The target was the TusE/DsrC/DsvC family sulfur relay protein from Thermanaerosceptrum fracticalcis.

Target sequence (residues written without a prefix): MAMARMDREGYLVDWSEWDEEVAQVLARDEGIEHLTEKHWLVISFIRNYYEDFQQIPSLRKICTHTGLNTLEIYRLFPSGPVRGPCRIAGLSSLSGC

Starting antibody Fv (heavy chain H: and light chain L:, each numbered sequentially): VH: QVQLVQSGAEVKKPGSSVKVSCKASGGTSDLQRISWVRQAPGQGLEWMGGIVLTIGTANYAQKFQGRVTITADESTSTAYMELSSLRSEDTAVYYCARGGYIFRELDFWGQGTLVTVSS VL: DIQMTQSPSSLSASVGDRVTITCRASQSVLFFLNWYQQKPGKAPKLLIYAASNLQSGVPSRFSGSGSGTDFTLTISSLQPEDFATYYCQQNYKKPLTFGQGTKVEIK

Folding the sequences together gives this model.
């Protein structure tokens, strides 16, 4: 069983290798012990949005479509309300994280 | 208040194409996703693909890749599904449905369009 | 593709019975699982989304549970209007896939 490949900055190399296990590995590296349903709302929104638009959604769009306010998202993702979940969703700085 | 109205029933010959329309009204989301789901007589539900009405890349179930084209006209809030190289097993009711963006729950459905393929 | 297998394929029950329908995914879909009801000649109707959330306007006798690969739809006290075919549907990965359906018939 091969682990998903990460680059030197800790981003997933191959988008197609992303799954729940990869997401949890990335989450632990971000200081998140368990991905809760609220985490998954944000992560799934970002993945769906990127698949559709090839762009990272703004924080405002994340709040609007998840029903979470900015404070809740900051609490869920310690490294940043867009960067954190963007990385966990399997996107990189090259995707606009 | 959300309404999905589909074009009328069609009778087609094998080898031809059909294009079904789905006009959405009453929604205000900038991320309205329309899915296409078909149901052959006496059979279950089969997702074919979907599209975001405003702009967006259509996505397809692999089974239909190459035969189905899903498009949208944002100015009229209308999605279209075109299925080519029709066969008798494509006889089905074709539904459009609005999906929630995150959970893709299909909370509103069109009335269905019967497409009959017979020689 | 993620296969969704429902059990049973059909069942007969009486008004007032507790009915349980299960849905198994071929791989984890987390909680990304929806349930639909369909009556003959009509479009499906959403009952449950995200495994356990009751859709607005759906009677409280319907409930959903489970996560990962095993999910359950429960009707606590079957009513005459509940005789229909029920489908589960995963939305964790494309293509979105439905179970084969469970037909609930009057005994």
């Amino acid at each position: 069983m091969a682990m998903a490949r990460m680059d030197r900055e800790g981003y997933l190399v191959d988008w197609s290798e992303w799954d729940e296990e990869v997401a949890q590995v990335l989450a632990r590296d971000e200081g998140i012990e368990h991905l809760t349903e609220k985490h998954w709302l944000v992560i799934s929104f970002i993945r769906n949005y990127y698949e559709d638009f090839q762009q990272i959604p703004s924080l405002r769009k994340i709040c609007t479509h998840t029903g979470l306010n900015t404070l809740e998202i900051y609490r869920l993702f310690p490294s940043g309300p867009v960067r954190g979940p963007c990385r966990i969703a399997g996107l990189s700085s090259l995707s606009g994280c | 208040q959300v309404q999905l109205v589909q074009s009328g029933a069609e009778v087609k010959k094998p080898g031809s194409s059909v294009k079904v329309s789905c006009k959405a009204s009453g929604g205000t989301s900038d991320l309205q996703r329309i899915s296409w789901v078909r149901q052959a007589p006496g059979q279950g539900l089969e997702w074919m693909g979907g599209i975001v009405l405003t702009i967006g890349t259509a996505n397809y179930a692999q089974k239909f890749q190459g035969r189905v084209t899903i498009t949208a006209d944002e100015s009229t809030s209308t999605a279209y599904m075109e299925l080519s190289s029709l066969r008798s097993e494509d006889t089905a009711v074709y539904y459009c449905a609005r999906g929630g963006y995150i959970f893709r729950e299909l909370d509103f459905w069109g009335q269905g369009t019967l497409v009959t393929v017979s020689s | 593709d993620i296969q969704m297998t429902q059990s049973p394929s059909s069942l007969s029950a009486s008004v007032g019975d507790r009915v349980t329908i299960t849905c198994r995914a071929s791989q984890s879909v987390l909680f990304f699982l929806n349930w639909y009801q369909q009556k003959p000649g009509k479009a499906p109707k959403l009952l449950i989304y995200a495994a356990s959330n009751l859709q607005s306007g759906v009677p409280s006798r319907f409930s959903g549970s489970g996560s990962g690969t095993d999910f359950t739809l429960t009707i606590s006290s079957l009513q005459p209007e509940d005789f229909a075919t029920y489908y589960c549907q995963q939305n964790y990965k494309k293509p979105l896939t439905f179970g084969q359906g469970t037909k609930v018939e009057i005994k």

All structures and binding effects described here were computed, and none was measured.

The first step, H:D30R in CDR-H1, was predicted to bind worse than the parent, the best design so far. The aspartate had formed a salt bridge with K61 and a hydrogen bond to H65. Arginine made no lasting contact, and neighboring H:L31 lost its packing against Y49. Reversing the charge beside a target lysine probably replaced attraction with repulsion. The starting design remained the parent.

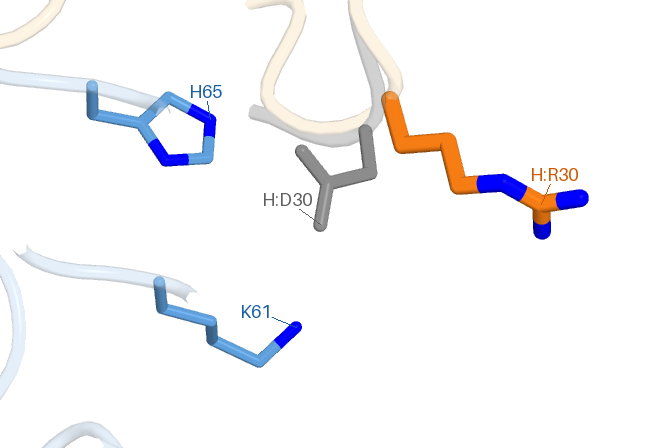
H:D30R near K61 and H65, with the old side chain in gray, the new one in orange and the target residues in blue. In every panel, a dashed line is a polar contact in that particular model; the discussion ignores those that don't recur across predictions.

H:Y101F, in CDR-H3, left the modelled interface about as good as before. The tyrosine had rested against F45, N48 and Y49 and hydrogen-bonded to D52 and the backbones of N48 and Y49. Phenylalanine lost those bonds but kept the packing and its own backbone bond to N48, and also lay against D52. Elsewhere, H:N59 bonded to the E51 backbone, while H:R104 gained packing with N48 and a salt bridge with D52. The retained ring and these additions may have offset the missing hydroxyl. The parent kept its tyrosine.

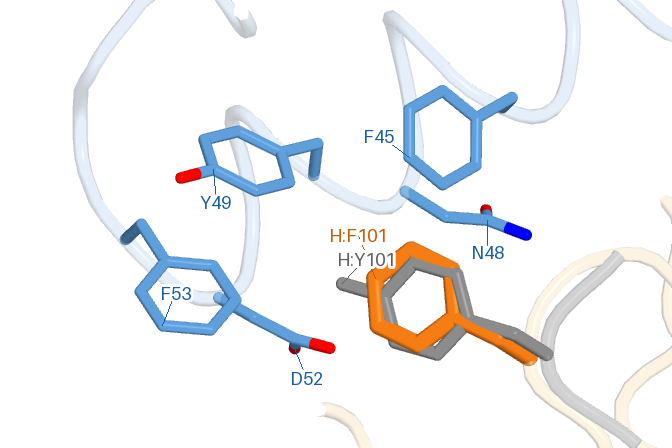
H:Y101F with F45, N48, Y49, D52 and F53.

With H:D30W, the modelled interface deteriorated. Tryptophan gave up the links to K61 and H65 and found no stable contact in exchange. Because a neutral side chain also fared poorly, the loss of the aspartate's interactions appeared costly even without an added positive charge. The mutation was discarded.

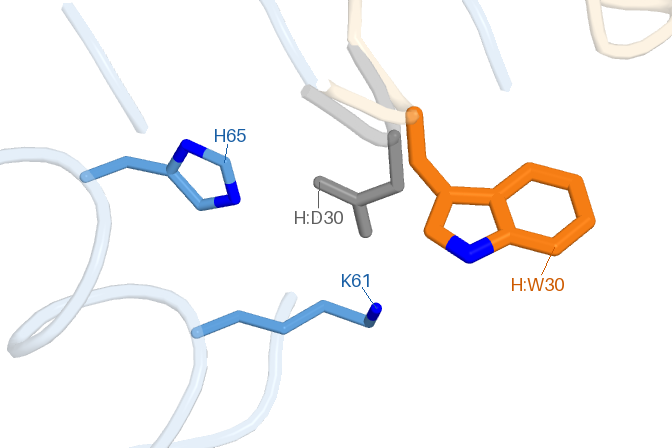
H:D30W beside K61 and H65.

The CDR-H3 mutation H:R104Q was predicted to bind better. Arginine had supplied a hydrogen bond to N48 and a salt bridge with E51, whereas glutamine only grazed N48, so the contacts did not explain the gain. One possibility was that confining and desolvating the long, charged side chain had cost more than its bonds returned. This variant became the parent.

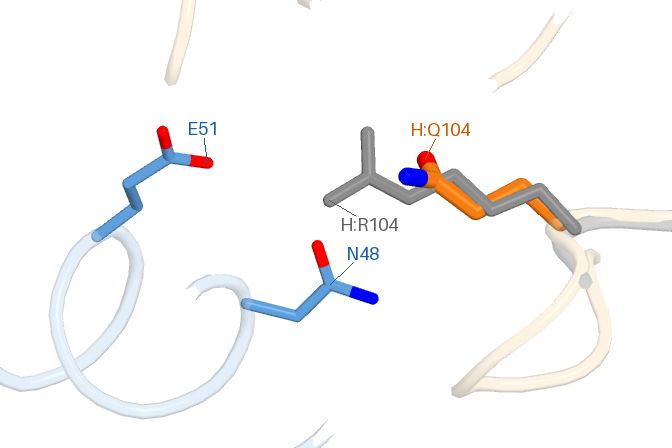
H:R104Q with N48 and E51.

The modelled interface improved with L:L30I, in CDR-L1. Both leucine and isoleucine lay against E20 and W40, and no change in partners accounted for the result. Isoleucine is similarly hydrophobic but branches closer to the backbone, which may have given a better fit against the tryptophan or a steadier loop. It was carried forward together with H:Q104.

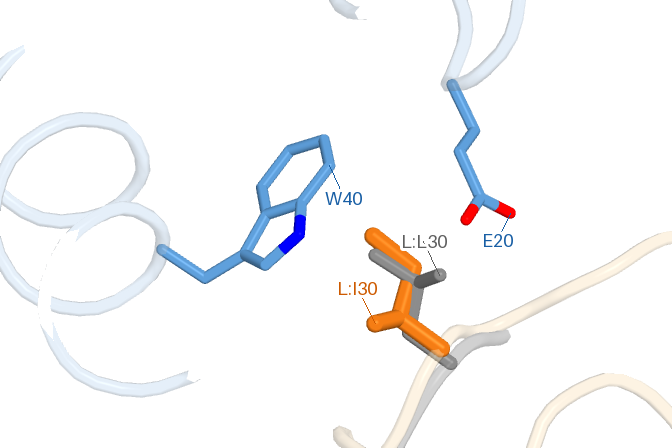
L:L30I next to E20 and W40.

H:R33N, in CDR-H1, gave a design predicted to bind worse. The arginine had formed a salt bridge with D52, which the shorter, neutral asparagine did not replace with any persistent contact. H:N59 gained a hydrogen bond to D52, but this apparently fell short of a charged partner. Unlike the arginine at H:104, this one seemed to make a useful contribution, and it was retained.

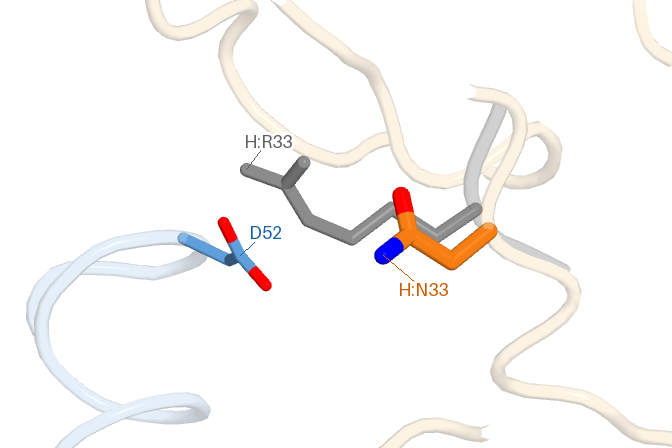
H:R33N and the target residue D52.

H:Y101W caused the modelled interface to deteriorate. The indole kept the tyrosine's packing against F45, N48, Y49 and D52, preserved the backbone bond to N48 and extended to F53, but the other hydrogen bonds disappeared. New contacts arose between H:N59 and D52, the H:I102 backbone and S44, and L:Y92 and D19. Since phenylalanine had tolerated the loss of the same bonds, the bulk or shape of the indole was the likelier problem, despite its wider reach. The parent was unchanged.

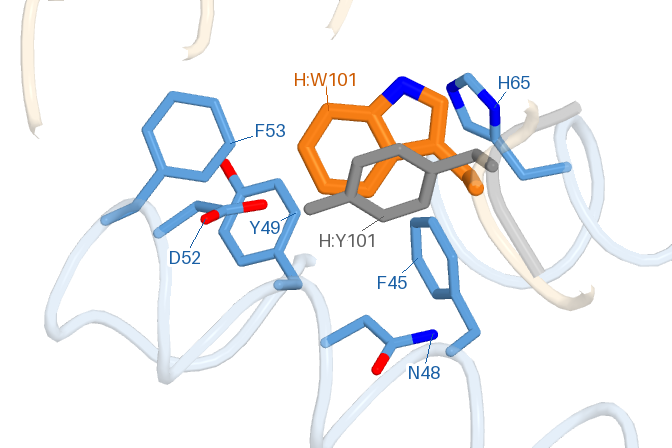
H:Y101W among F45, N48, Y49, D52, F53 and H65.

H:Y101E was also predicted to bind worse. Glutamate preserved the backbone bond to N48 but abandoned the ring's packing partners, instead lying against H65 and hydrogen-bonding to it. Additional bonds from the H:I102 backbone to S44 and from H:Q104 to N48 did not make up the difference. A carboxylate probably suited this largely aromatic site poorly, particularly with the acidic D52 nearby. Tyrosine stayed in place.

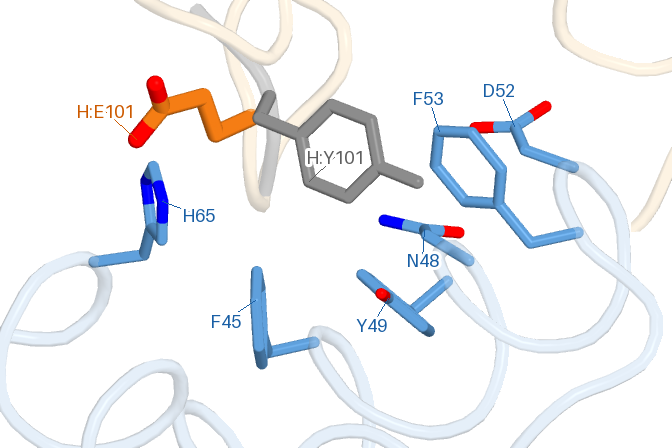
H:Y101E shown with F45, N48, Y49, D52, F53 and H65.

The modelled interface deteriorated in the step that introduced H:D30Q. Although glutamine can form hydrogen bonds, it only brushed H65 and could not reproduce the salt bridge with K61. Together with the arginine and tryptophan results, this suggested that the position needed the charge or short reach of aspartate, and that polarity alone was insufficient. The mutation was not kept.

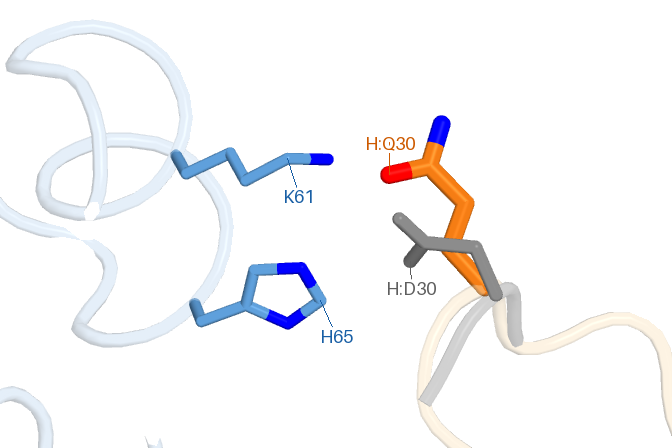
H:D30Q close to K61 and H65.

Shortening a CDR-H1 side chain through H:L31V was predicted to make binding worse. Leucine had nestled among F45, Y49, F53 and H65. Valine still met Y49, F53 and H65 but no longer reached F45, and probably left this aromatic cluster less completely filled. Hydrophobic character was thus apparently not enough without the length, and the parent kept leucine.

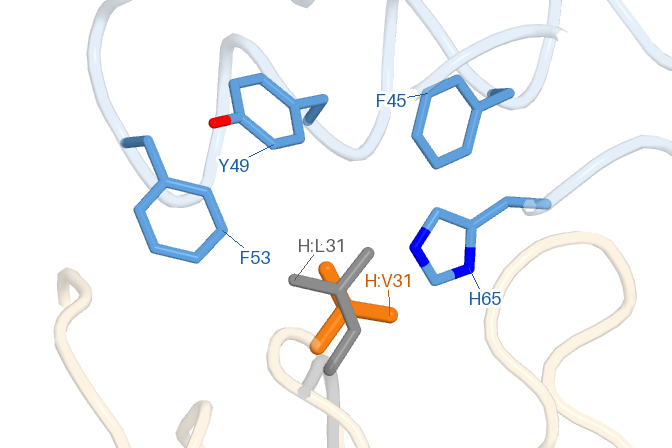
H:L31V with F45, Y49, F53 and H65.

L:Y92F, in CDR-L3, improved the modelled interface. The tyrosine had contacted W18 and donated a hydrogen bond to the E20 backbone. Phenylalanine lost that bond but packed more broadly, against W18, D19, E20 and W40, and L:S28 gained packing with E20. Without a hydroxyl to satisfy, the ring may have been free to settle more closely against the target's W18–D19 loop and the helical W40. This design became the new parent.

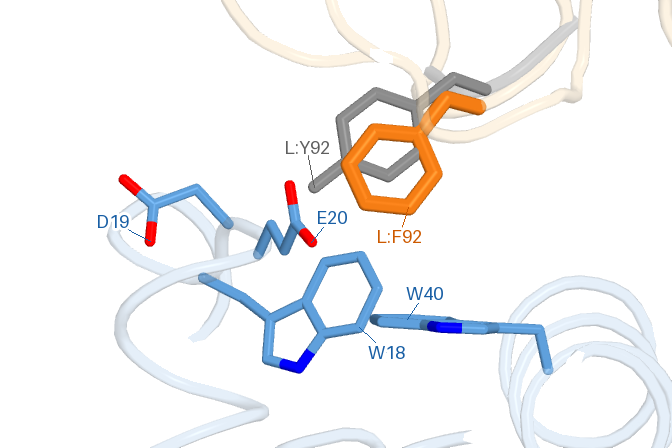
L:Y92F with W18, D19, E20 and W40.

L:F92K, at the same position, was predicted to bind far worse. Lysine lost the ring's contacts with both tryptophans and made only glancing contact with D19 and E20. The effect spread to other residues: L:S28 stopped packing against E20, and L:K93 lost both its packing with W18 and its hydrogen bond to that residue's backbone. Although the nearby acids might have seemed to invite a positive charge, the site evidently depended on a flat, nonpolar ring that also supported its neighbors. Phenylalanine was retained.

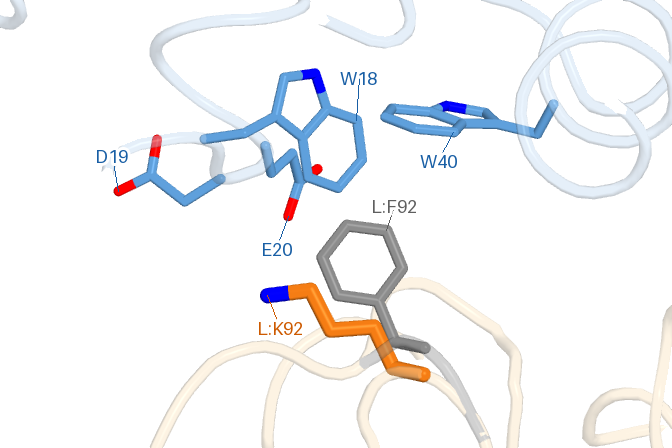
L:F92K alongside W18, D19, E20 and W40.

The CDR-H2 mutation H:T57R was predicted to bind about as well as the parent. Like threonine, arginine formed a backbone-to-backbone hydrogen bond with D52 and a hydrogen bond to Q54. It also leaned against both residues, but made no salt bridge. The main-chain bond does not require a particular side chain, which may explain why so different a residue was tolerated. The mutation was not adopted.

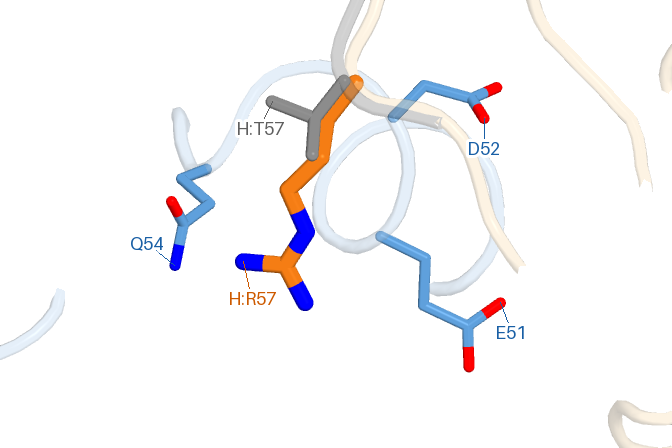
H:T57R near E51, D52 and Q54.

H:I102L, in CDR-H3, produced no clear change in the quality of the modelled interface. Isoleucine had contacted L41, F45 and T66, whereas leucine kept only L41, and H:Y101 lost its backbone bond to N48. Meanwhile, L:F31 gained packing against L41. That gain may have compensated, although the contacts did not fully explain the neutral result. The parent kept isoleucine.

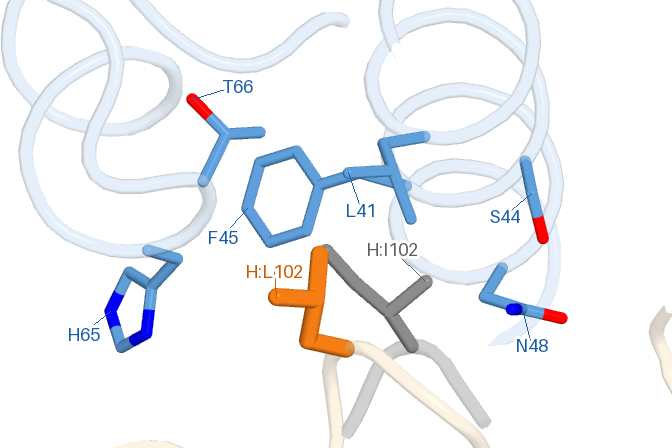
H:I102L with L41, S44, F45, N48, H65 and T66.

Predicted binding was likewise little changed by H:F103P at the adjacent position. Proline lay against L41 as phenylalanine had, suggesting that a small nonpolar ring was enough there. H:R33 gained a hydrogen bond to N48, while the H:Y101 backbone bond to N48 and the packing of H:I102 with T66 and of L:F92 with E20 were lost. These shifts might have reflected proline's constraint on the CDR-H3 backbone. The mutation was not carried forward.

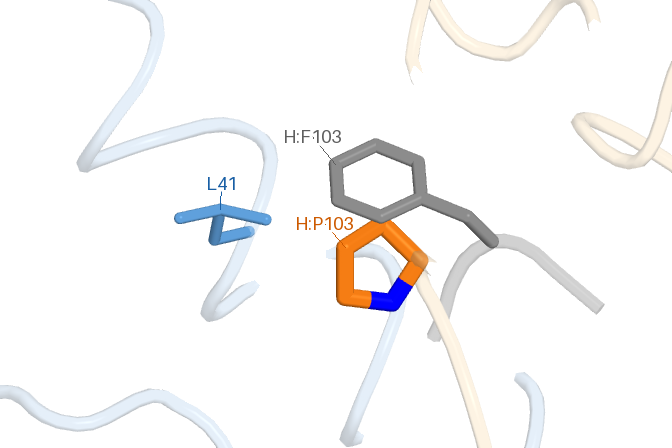
H:F103P beside L41.

After H:I55V, in CDR-H2, the modelled interface neither improved nor deteriorated appreciably. Isoleucine had only skimmed F53, and the smaller valine had no consistent contact with the target. The position appeared to lie at the margin of the interface, where removing a methylene group cost little. The parent stayed as it was.

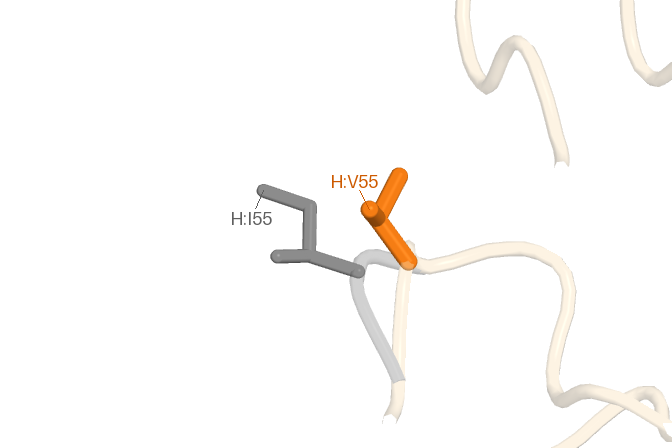
H:I55V, with no target residue near enough to be drawn.

H:Y101R was predicted to bind worse. Arginine kept the contact with F45 and the backbone bond to N48, reached H65 and formed a salt bridge with D52, while H:Q104 gained a hydrogen bond to N48. However, the tyrosine's packing against N48, Y49 and D52 was lost, as were its bonds to the N48 and Y49 backbones. Across the variants at this position, a ring the size of tyrosine's or phenylalanine's seemed to fit better than a larger ring or either charge. The mutation was rejected.

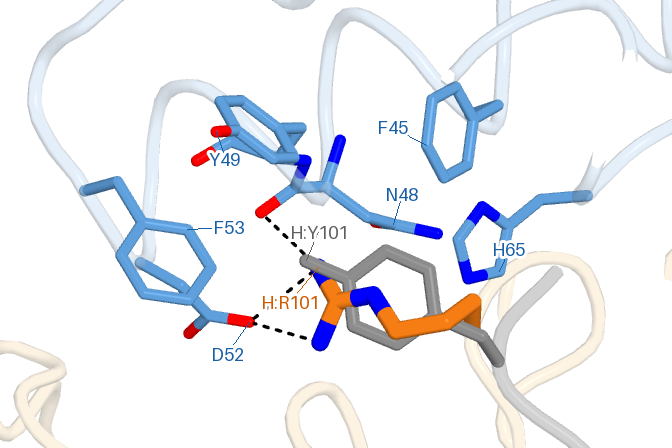
H:Y101R among F45, N48, Y49, D52, F53 and H65.

The best design overall combined H:R104Q, L:L30I and L:Y92F. It was predicted to bind far better than the starting antibody, and its interface was modelled with confidence.

Final sequence: VH: QVQLVQSGAEVKKPGSSVKVSCKASGGTSDLQRISWVRQAPGQGLEWMGGIVLTIGTANYAQKFQGRVTITADESTSTAYMELSSLRSEDTAVYYCARGGYIFQELDFWGQGTLVTVSS VL: DIQMTQSPSSLSASVGDRVTITCRASQSVIFFLNWYQQKPGKAPKLLIYAASNLQSGVPSRFSGSGSGTDFTLTISSLQPEDFATYYCQQNFKKPLTFGQGTKVEIK

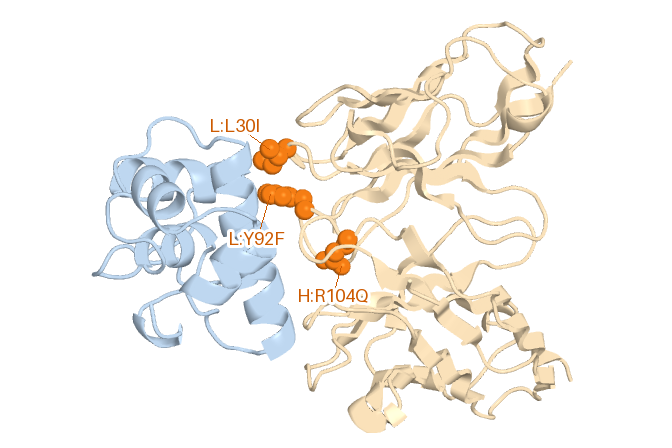
The whole final complex, with the target in pale blue, the binder in pale orange and the side chains that differ from the start as orange spheres.

For this target, the predictions favored closely fitted nonpolar side chains in two regions. On the helical surface around F45, Y49 and F53, they favored leucine over the shorter valine at H:31, and tyrosine or phenylalanine at H:101, where tryptophan, glutamate and arginine were best avoided. Around W18, E20 and W40, they favored isoleucine at L:30 and phenylalanine at L:92, where lysine was especially damaging. L:F31 and L:F32 also covered W40, and L:K93 engaged W18, but these positions were not varied.

Charge was favored at particular sites: aspartate at H:30, facing K61 and H65, and arginine at H:33, facing D52. Every replacement tried at either position worsened predicted binding. L:K94 paired with E51 but was untested, while at H:104 neutral glutamine was preferred to an arginine bridging that same glutamate. The predictions allowed more latitude at H:55 and H:57, and for the nonpolar alternatives tried at H:102 and H:103 against L41. Overall, they favored preserving the H:D30 and H:R33 salt bridges and the fit against the target's aromatic residues, and disfavored trading a well-seated ring for a charge merely because an acidic residue lay nearby.